Engineer: The target is a bacterial GIY-YIG nuclease family protein: MSALTFGKRNRYRFMSGGTLEQWKPAGGGAIYAVTYKADAVSRPKNHTVVFFGETPDLSLQAESIRRELQKWWNENGGSNGDLFLHVHEMPGSSQFERISVQKQLISEYDPHGNN

The starting nanobody, numbered sequentially, is: QVQLQESGGGLVQAGGSLTLSCAVSGLTLTIKARGWFRQAPGKEREFVAAINLYGGSTYYTDSVKGRFTISRDNAKNTVFLQMNSLKPEDTAVYYCAAAKFADSDRYYKLDFYDYWGQGTQVTVSS

This is the structural model for those sequences.
């Protein structure tokens, strides 16, 4: 239902997939954004991005995305349930097309998970 | 955050074999390619081999083709370099490297790689 827009040079609409734990991926190529809420009480709609990823098939990568991001987040002081998944679908996209978008977004937001 | 650690180096006689390993820790979703480089004393670090994790394509410098094989174990995020028919000129510190983006035209360049290990010494005696 909800969407976020990322990007300054080109803007991309990302649809909410819910929490990382509850997210149910669709097939196909995509860019995904992983976020958390730094102030969920005072600013419950504010998301801070911690990772941008790309994949030729989101459904095939879903288990590794959940496992690796949750482990990484917990190792950095986070808790289960903190992370949210957002998707910009790019059906039929080439790897070069997806990487071009990913590179723009990483350069513009400098997410800690992409360091 | 991402860290690479080589192992498996050592002393071996010419004609012998060694297997190098490179383990990665941290958030590995960022890694799309892995490579091996080497540096002999007084020389520049040079490309040895690379693997594109996206499709598994492999690449080798000419002097090692037919003797060295790069491979991977996706379950453990580990890349290997099997070195056969070793020669004294293969003596070097071997470095593993990892890249955030796959680009098969640039795998031989140092600046393509975003993460580097500490290196492991391989010494081939005559």
């Amino acid at each position: 239902m909800s969407a976020l827009t990322f990007g300054k040079r080109n803007r991309y609409r990302f649809m909410s997939g819910g929490t990382l734990e509850q997210w149910k991926p669709a097939g196909g190529g995509a860019i995904y954004a992983v976020t958390y809420k730094a102030d969920a009480v005072s600013r419950p709609k504010n998301h801070t991005v911690v990772f941008f990823g790309e994949t030729p098939d989101l459904s095939l990568q879903a288990e590794s995305i959940r496992r690796e991001l949750q482990k990484w987040w917990n190792e950095n002081g986070g808790s289960n349930g903190d992370l949210f998944l957002h998707v910009h679908e790019m059906p039929g996209s080439s790897q070069f097309e997806r990487i071009s978008v990913q590179k723009q977004l990483i350069s513009e937001y400098d997410p800690h998970g992409n360091n | 955050q991402v860290q690479l650690q080589e192992s498996g180096g050592g002393l071996v006689q010419a004609g012998g074999s060694l297997t190098l390993s490179c383990a990665v820790s941290g958030l590995t979703l960022t890694i799309k390619a892995r490579g091996w480089f080497r540096q002999a004393p007084g020389k520049e670090r040079e490309f040895v081999a690379a693997i594109n994790l996206y499709g598994g394509s492999t690449y080798y410098t000419d002097s090692v083709k037919g003797r060295f094989t790069i491979s991977r174990d996706n379950a453990k995020n580990t890349v290997f370099l099997q070195m056969n028919s070793l020669k004294p000129e293969d003596t070097a510190v071997y470095y593993c490297a990892a890249a955030k983006f796959a680009d098969s035209d640039r795998y031989y360049k140092l600046d393509f790689y975003d993460y580097w290990g500490q290196g492991t010494q391989v010494t081939v005696s005559s």

Analyst: Every structure and every change in binding here is computed, not measured.

Engineer: The first step is T28→S + T30→E + Y54→I. In CDR1, T28 hydrogen-bonds to target E68 and T30 contacts target F51; in CDR2, Y54 meets target P56, Q95 and R98. Would you expect this to destabilise the complex?

Analyst: No, it is likely stabilised, and this becomes the parent sequence. The pose shifts: S28 holds E68 through both side chain and backbone, E30 loses steady contact, and I54 lies against target P56, L60 and Q61. A compact hydrophobe plausibly suits that patch, though no mutation is isolated.

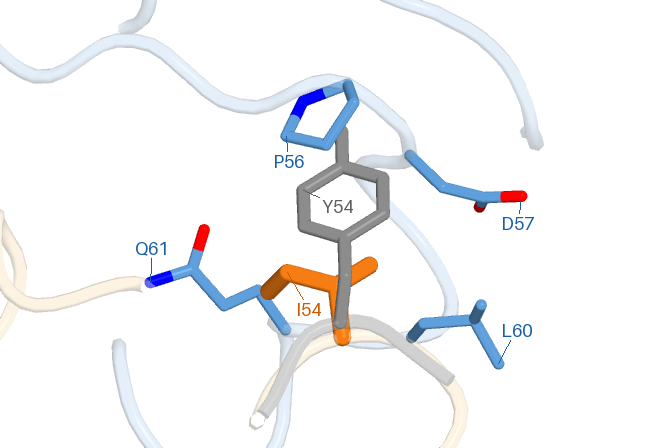
Y54→I near target P56, L60 and Q61, with the old side chain gray, the new orange and the target blue. Only one of the repeated predictions is pictured each time, with dashes for its possible hydrogen bonds; the text counts only contacts that most of the models share.

Engineer: Next is S28→G + L29→I + F101→W. L29 nestles among target F51, S64, I65, E68 and L69, with a backbone bond to Q61; F101, in CDR3, contacts target Q95 and I99. Does this impair binding?

Analyst: Yes, predicted binding drops. W101 adds target F96, but G28 keeps only the backbone bond to E68, and I29 loses Q61, S64 and I65 while gaining target Y32. Isoleucine's earlier branching may fit this helical surface less well.

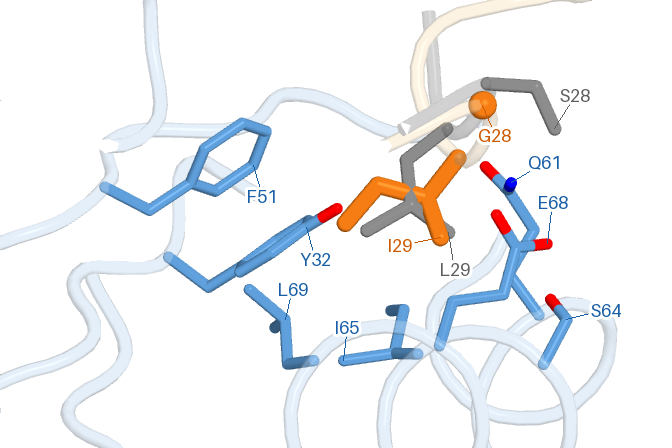
L29→I and S28→G near target Y32, F51, I65 and E68.

Engineer: Is S28→A + L29→I, at those same CDR1 contacts, predicted to bind more strongly?

Analyst: No, it appears weaker. A28, lacking a hydroxyl, only grazes target E68, and I29 again loses Q61, S64 and I65. Binder N77 gains a bond to E68, apparently without compensating.

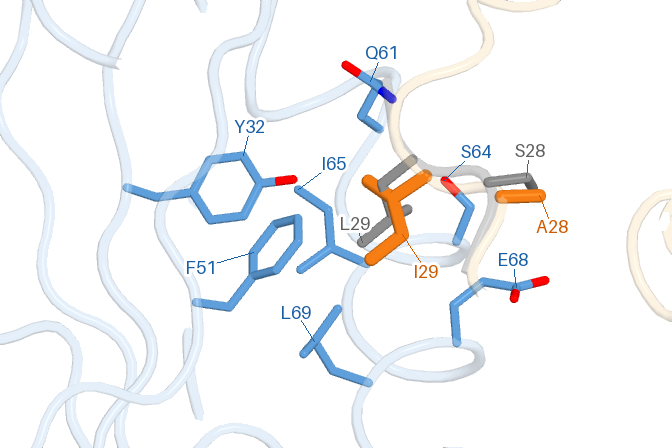
L29→I and S28→A near target F51, S64, I65 and E68.

Engineer: Give me a call on S28→A + K32→S + F101→T. Besides the contacts at 28 and 101, K32 salt-bridges target E54 and bonds to its backbone.

Analyst: Cut; predicted binding is far worse, with no reliable placement. Serine cannot replace the salt bridge, a plausible cause, though the other positions also lose useful groups.

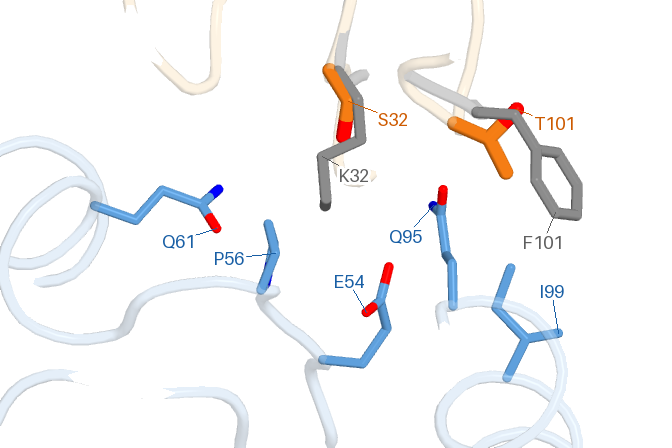
K32→S and F101→T overlaid on the parent pose, near target E54, Q95 and I99.

Engineer: Would I54→D + G55→D + K100→E destabilise the complex? I54 covers the target's P56 patch, G55 brushes target L60, and K100 makes a backbone bond to target Q95.

Analyst: Yes, it is likely much less stable. E100 gains a salt bridge to target K103, but D54 retains only P56 and D55 makes no lasting contact. Charge probably suits the largely nonpolar patch poorly.

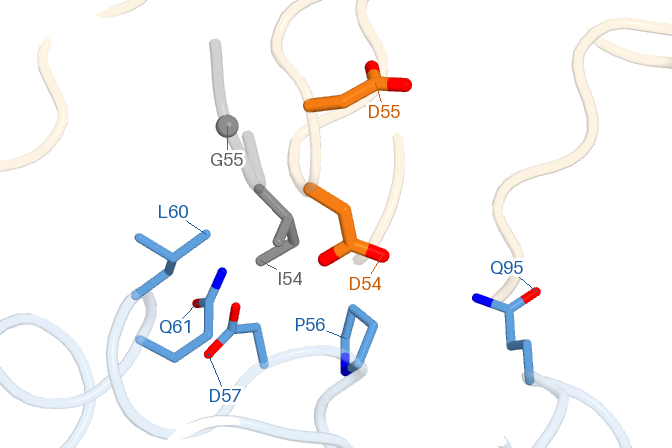
I54→D and G55→D near target P56, D57, L60 and Q61.

Engineer: Does E30→M + K32→R + I54→F impair binding? E30 has no steady partner, while K32 and I54 hold target E54 and the P56 patch.

Analyst: Yes, it is predicted to. M30 finds no partner either, R32 preserves the salt bridge, and F54 loses target L60. The flat ring may fit less snugly than isoleucine.

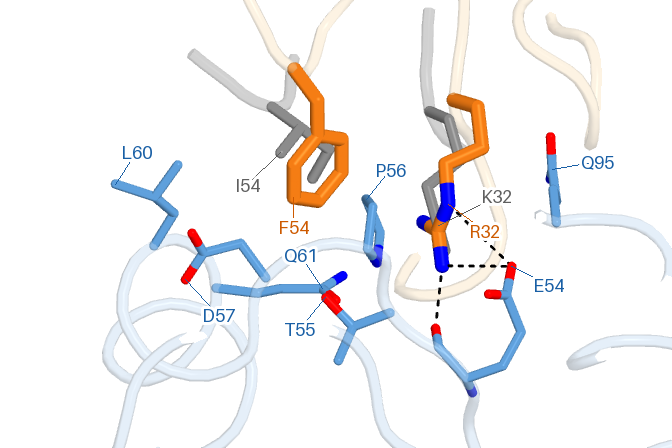
K32→R and I54→F near target E54, P56, L60 and Q61.

Engineer: Is S28→T + I54→D + F112→L predicted to bind more strongly? S28 holds target E68, I54 covers its patch, and F112, in CDR3, has no regular contact.

Analyst: No, it appears weaker. T28 keeps both bonds and L112 stays uninvolved, but D54 loses the patch entirely, and backbone bonds to target Q61, R67 and Q95 disappear. Aspartate at 54 is again the suspect.

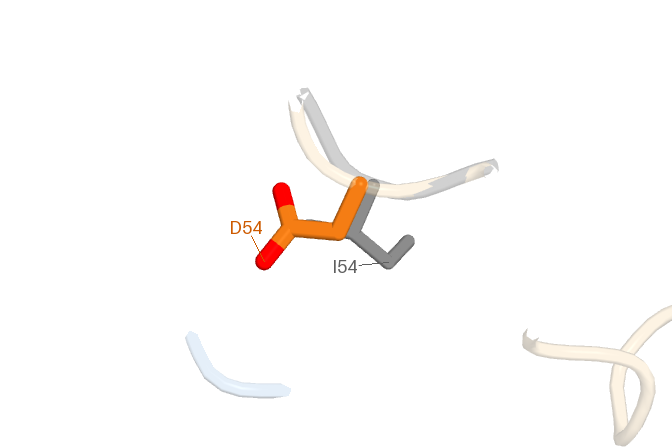
I54→D, with the old binder overlaid on the new pose and no target residue close enough to draw.

Engineer: Keep or cut G55→D + F101→L + F112→L? G55 skims target L60, F101 rests against target Q95 and I99, and F112 is unengaged.

Analyst: Keep; predicted binding improves, giving a new parent sequence. L101 only grazes those residues, and neither D55 nor L112 engages the target, so contacts don't explain the gain. These two were evidently tolerable without D54 and its other companions.

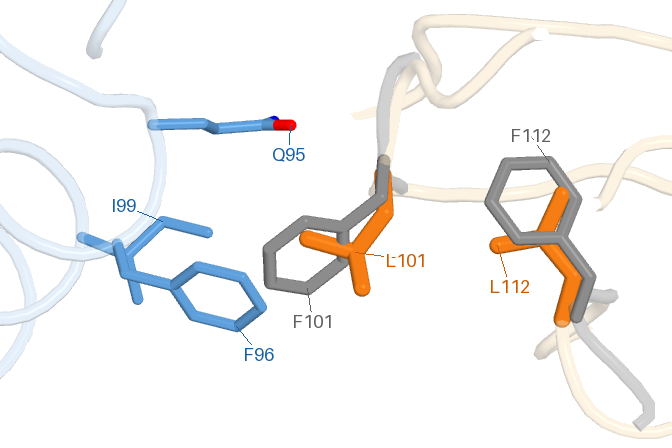
F101→L and F112→L, with target Q95, F96 and I99.

Engineer: Would E30→S + K32→Q destabilise the complex? E30 now lightly touches target Q102 and N114, and K32 still pairs with target E54.

Analyst: Yes, likely severely; no dependable pose emerges. Glutamine can hydrogen-bond but is uncharged, so the missing salt bridge is a reasonable suspect, although E30 changes too.

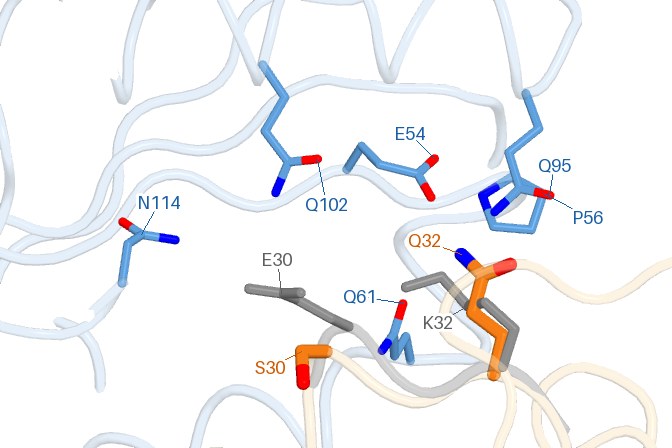
K32→Q and E30→S overlaid on the parent pose, near target E54, Q102 and N114.

Engineer: Does L29→H + E30→L + L101→I impair binding? L29 fills the site between target F51 and the helix carrying I65; the other two make only glancing contacts.

Analyst: Yes, predicted binding falls sharply, and the arrangement is uncertain. A polar ring probably sits badly in leucine's hydrophobic site.

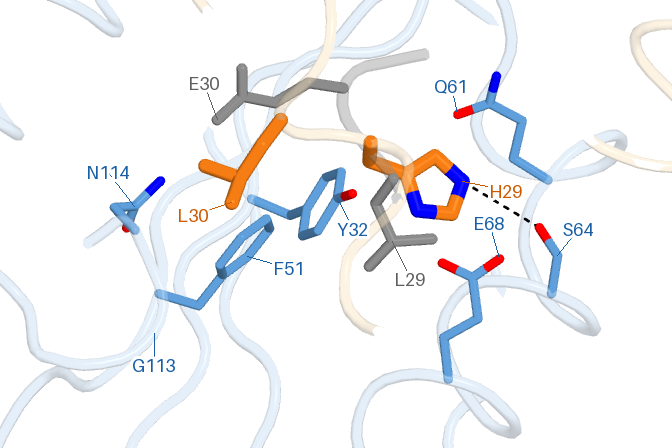
L29→H and E30→L near target F51, S64, E68 and N114.

Engineer: Is L53→V + S104→P predicted to bind more strongly? Neither residue, in CDR2 and CDR3 respectively, consistently touches the target.

Analyst: Yes, it appears stronger and becomes the parent sequence. Neither new residue makes steady contact, but binder E30 gains a hydrogen bond to target Q102. Proline might stiffen the loop, though that is conjecture.

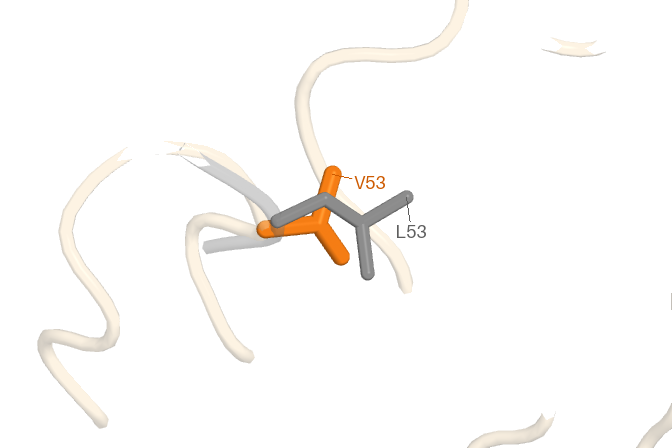
L53→V, with no target residue close enough to draw.

Engineer: What's your call on L29→K + E30→Q + K32→N? These currently engage the target's F51 site, Q102 and E54, respectively.

Analyst: Cut; predicted binding is much worse, and the binder cannot be placed with confidence. Putting charge in a hydrophobic site and removing the salt bridge could each be responsible.

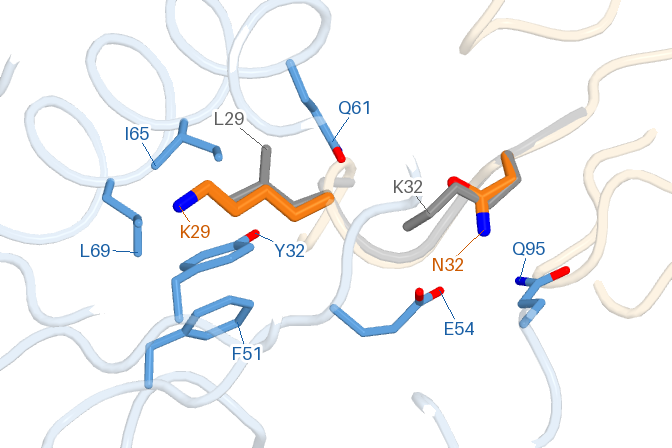
L29→K and K32→N overlaid on the parent pose, near target F51, E54, I65 and L69.

Engineer: Would E30→S + K32→R + N52→D destabilise the complex? E30 bonds to target Q102, K32 lies along target E54, and N52, in CDR2, has no stable partner.

Analyst: Yes, likely by a wide margin. S30 loses the bond, D52 stays unengaged, and R32 keeps the salt bridge but not the close packing. Positive charge at 32 seems insufficient by itself.

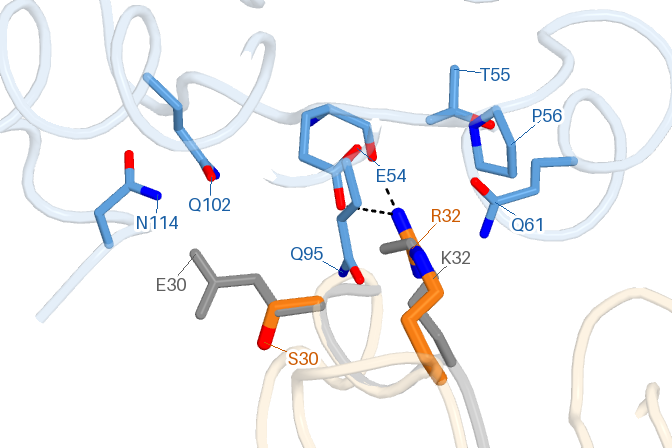
K32→R and E30→S near target E54, Q102 and N114.

Engineer: Does K32→R + I54→V + L101→E impair binding? They touch target E54, the P56 patch and, lightly, Q95 and I99.

Analyst: Yes, heavily, in the prediction. R32 and V54 keep their partners, E101 grazes target Q95 and F96, and binder L29 loses its bond to Q61. Charge near that hydrophobic surface may hurt, but the contacts hardly explain so large a drop.

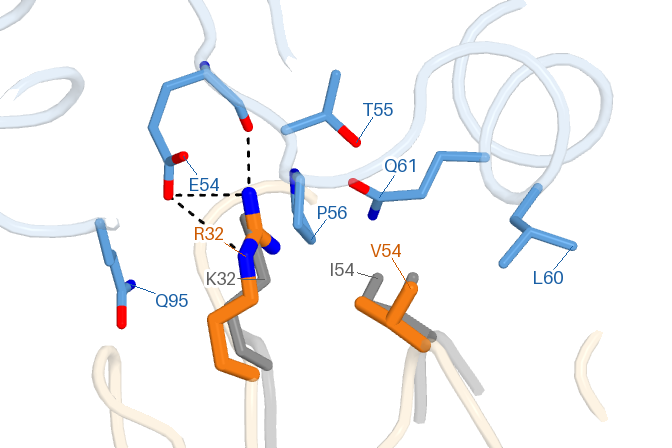
K32→R and I54→V near target E54, P56, L60 and Q61.

Engineer: Is L29→N + I54→W + A102→H predicted to bind more strongly? L29 and I54 occupy their hydrophobic sites, and A102 makes a backbone bond to target Q95.

Analyst: No, it appears far weaker, without a trustworthy pose. Asparagine probably cannot replace leucine's packing, and the bulkier rings may crowd the interface.

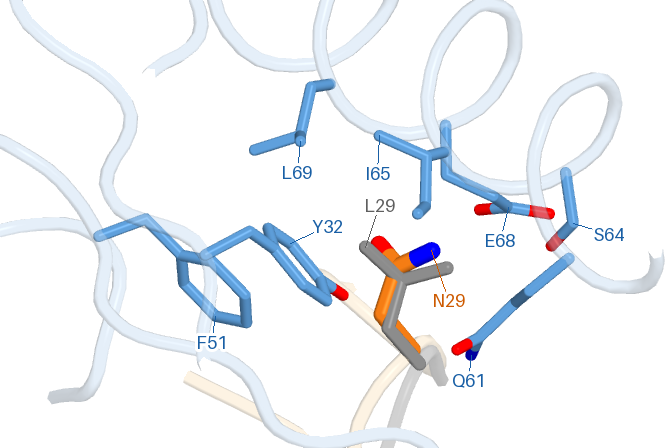
L29→N near target F51, I65, E68 and L69.

Engineer: And your call on G26→N + S28→I + L29→Q? In CDR1, G26 brushes target E68, S28 bonds to it, and L29 sits against F51 and the helix.

Analyst: Cut; predicted binding worsens greatly, with no convincing placement. Position 28 loses its hydroxyl and 29 turns polar, plausibly undoing neighbouring anchors.

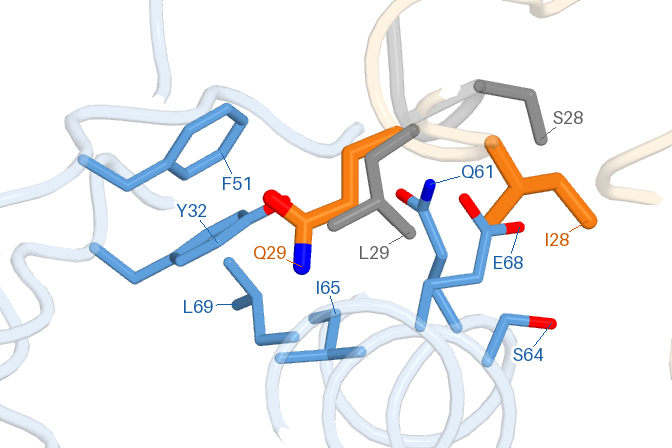
L29→Q and S28→I overlaid on the parent pose, near target F51, I65, E68 and L69.

Engineer: Which design comes out best?

Analyst: The one carrying T28→S + T30→E + L53→V + Y54→I + G55→D + F101→L + S104→P + F112→L, predicted to bind far better than the start, with a confident interface: QVQLQESGGGLVQAGGSLTLSCAVSGLSLEIKARGWFRQAPGKEREFVAAINVIDGSTYYTDSVKGRFTISRDNAKNTVFLQMNSLKPEDTAVYYCAAAKLADPDRYYKLDLYDYWGQGTQVTVSS

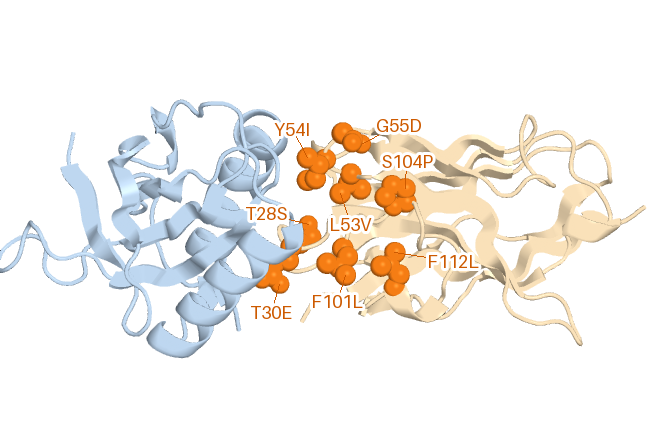
The whole final complex, target pale blue and binder pale orange, with mutated side chains as orange spheres.

Engineer: So what does this target want from a binder?

Analyst: The predictions favor a CDR1 anchor: leucines at 27 and 29 against target F51, E68 and L69, a small hydroxyl at 28 for target E68, glutamate at 30 for target Q102, and lysine at 32 for target E54. They favor isoleucine at 54 over target P56, L60 and Q61. Support comes from binder K100 and A102, with backbone bonds to target Q95, and from framework N74, A75 and N77, bonding to target R67 and E68.

Avoid polar residues or isoleucine at 29, neutral residues at 32, and aspartate or large rings at 54; even arginine at 32 appears only in designs predicted to be weaker. Because mutations always come in groups, each preference remains an inference.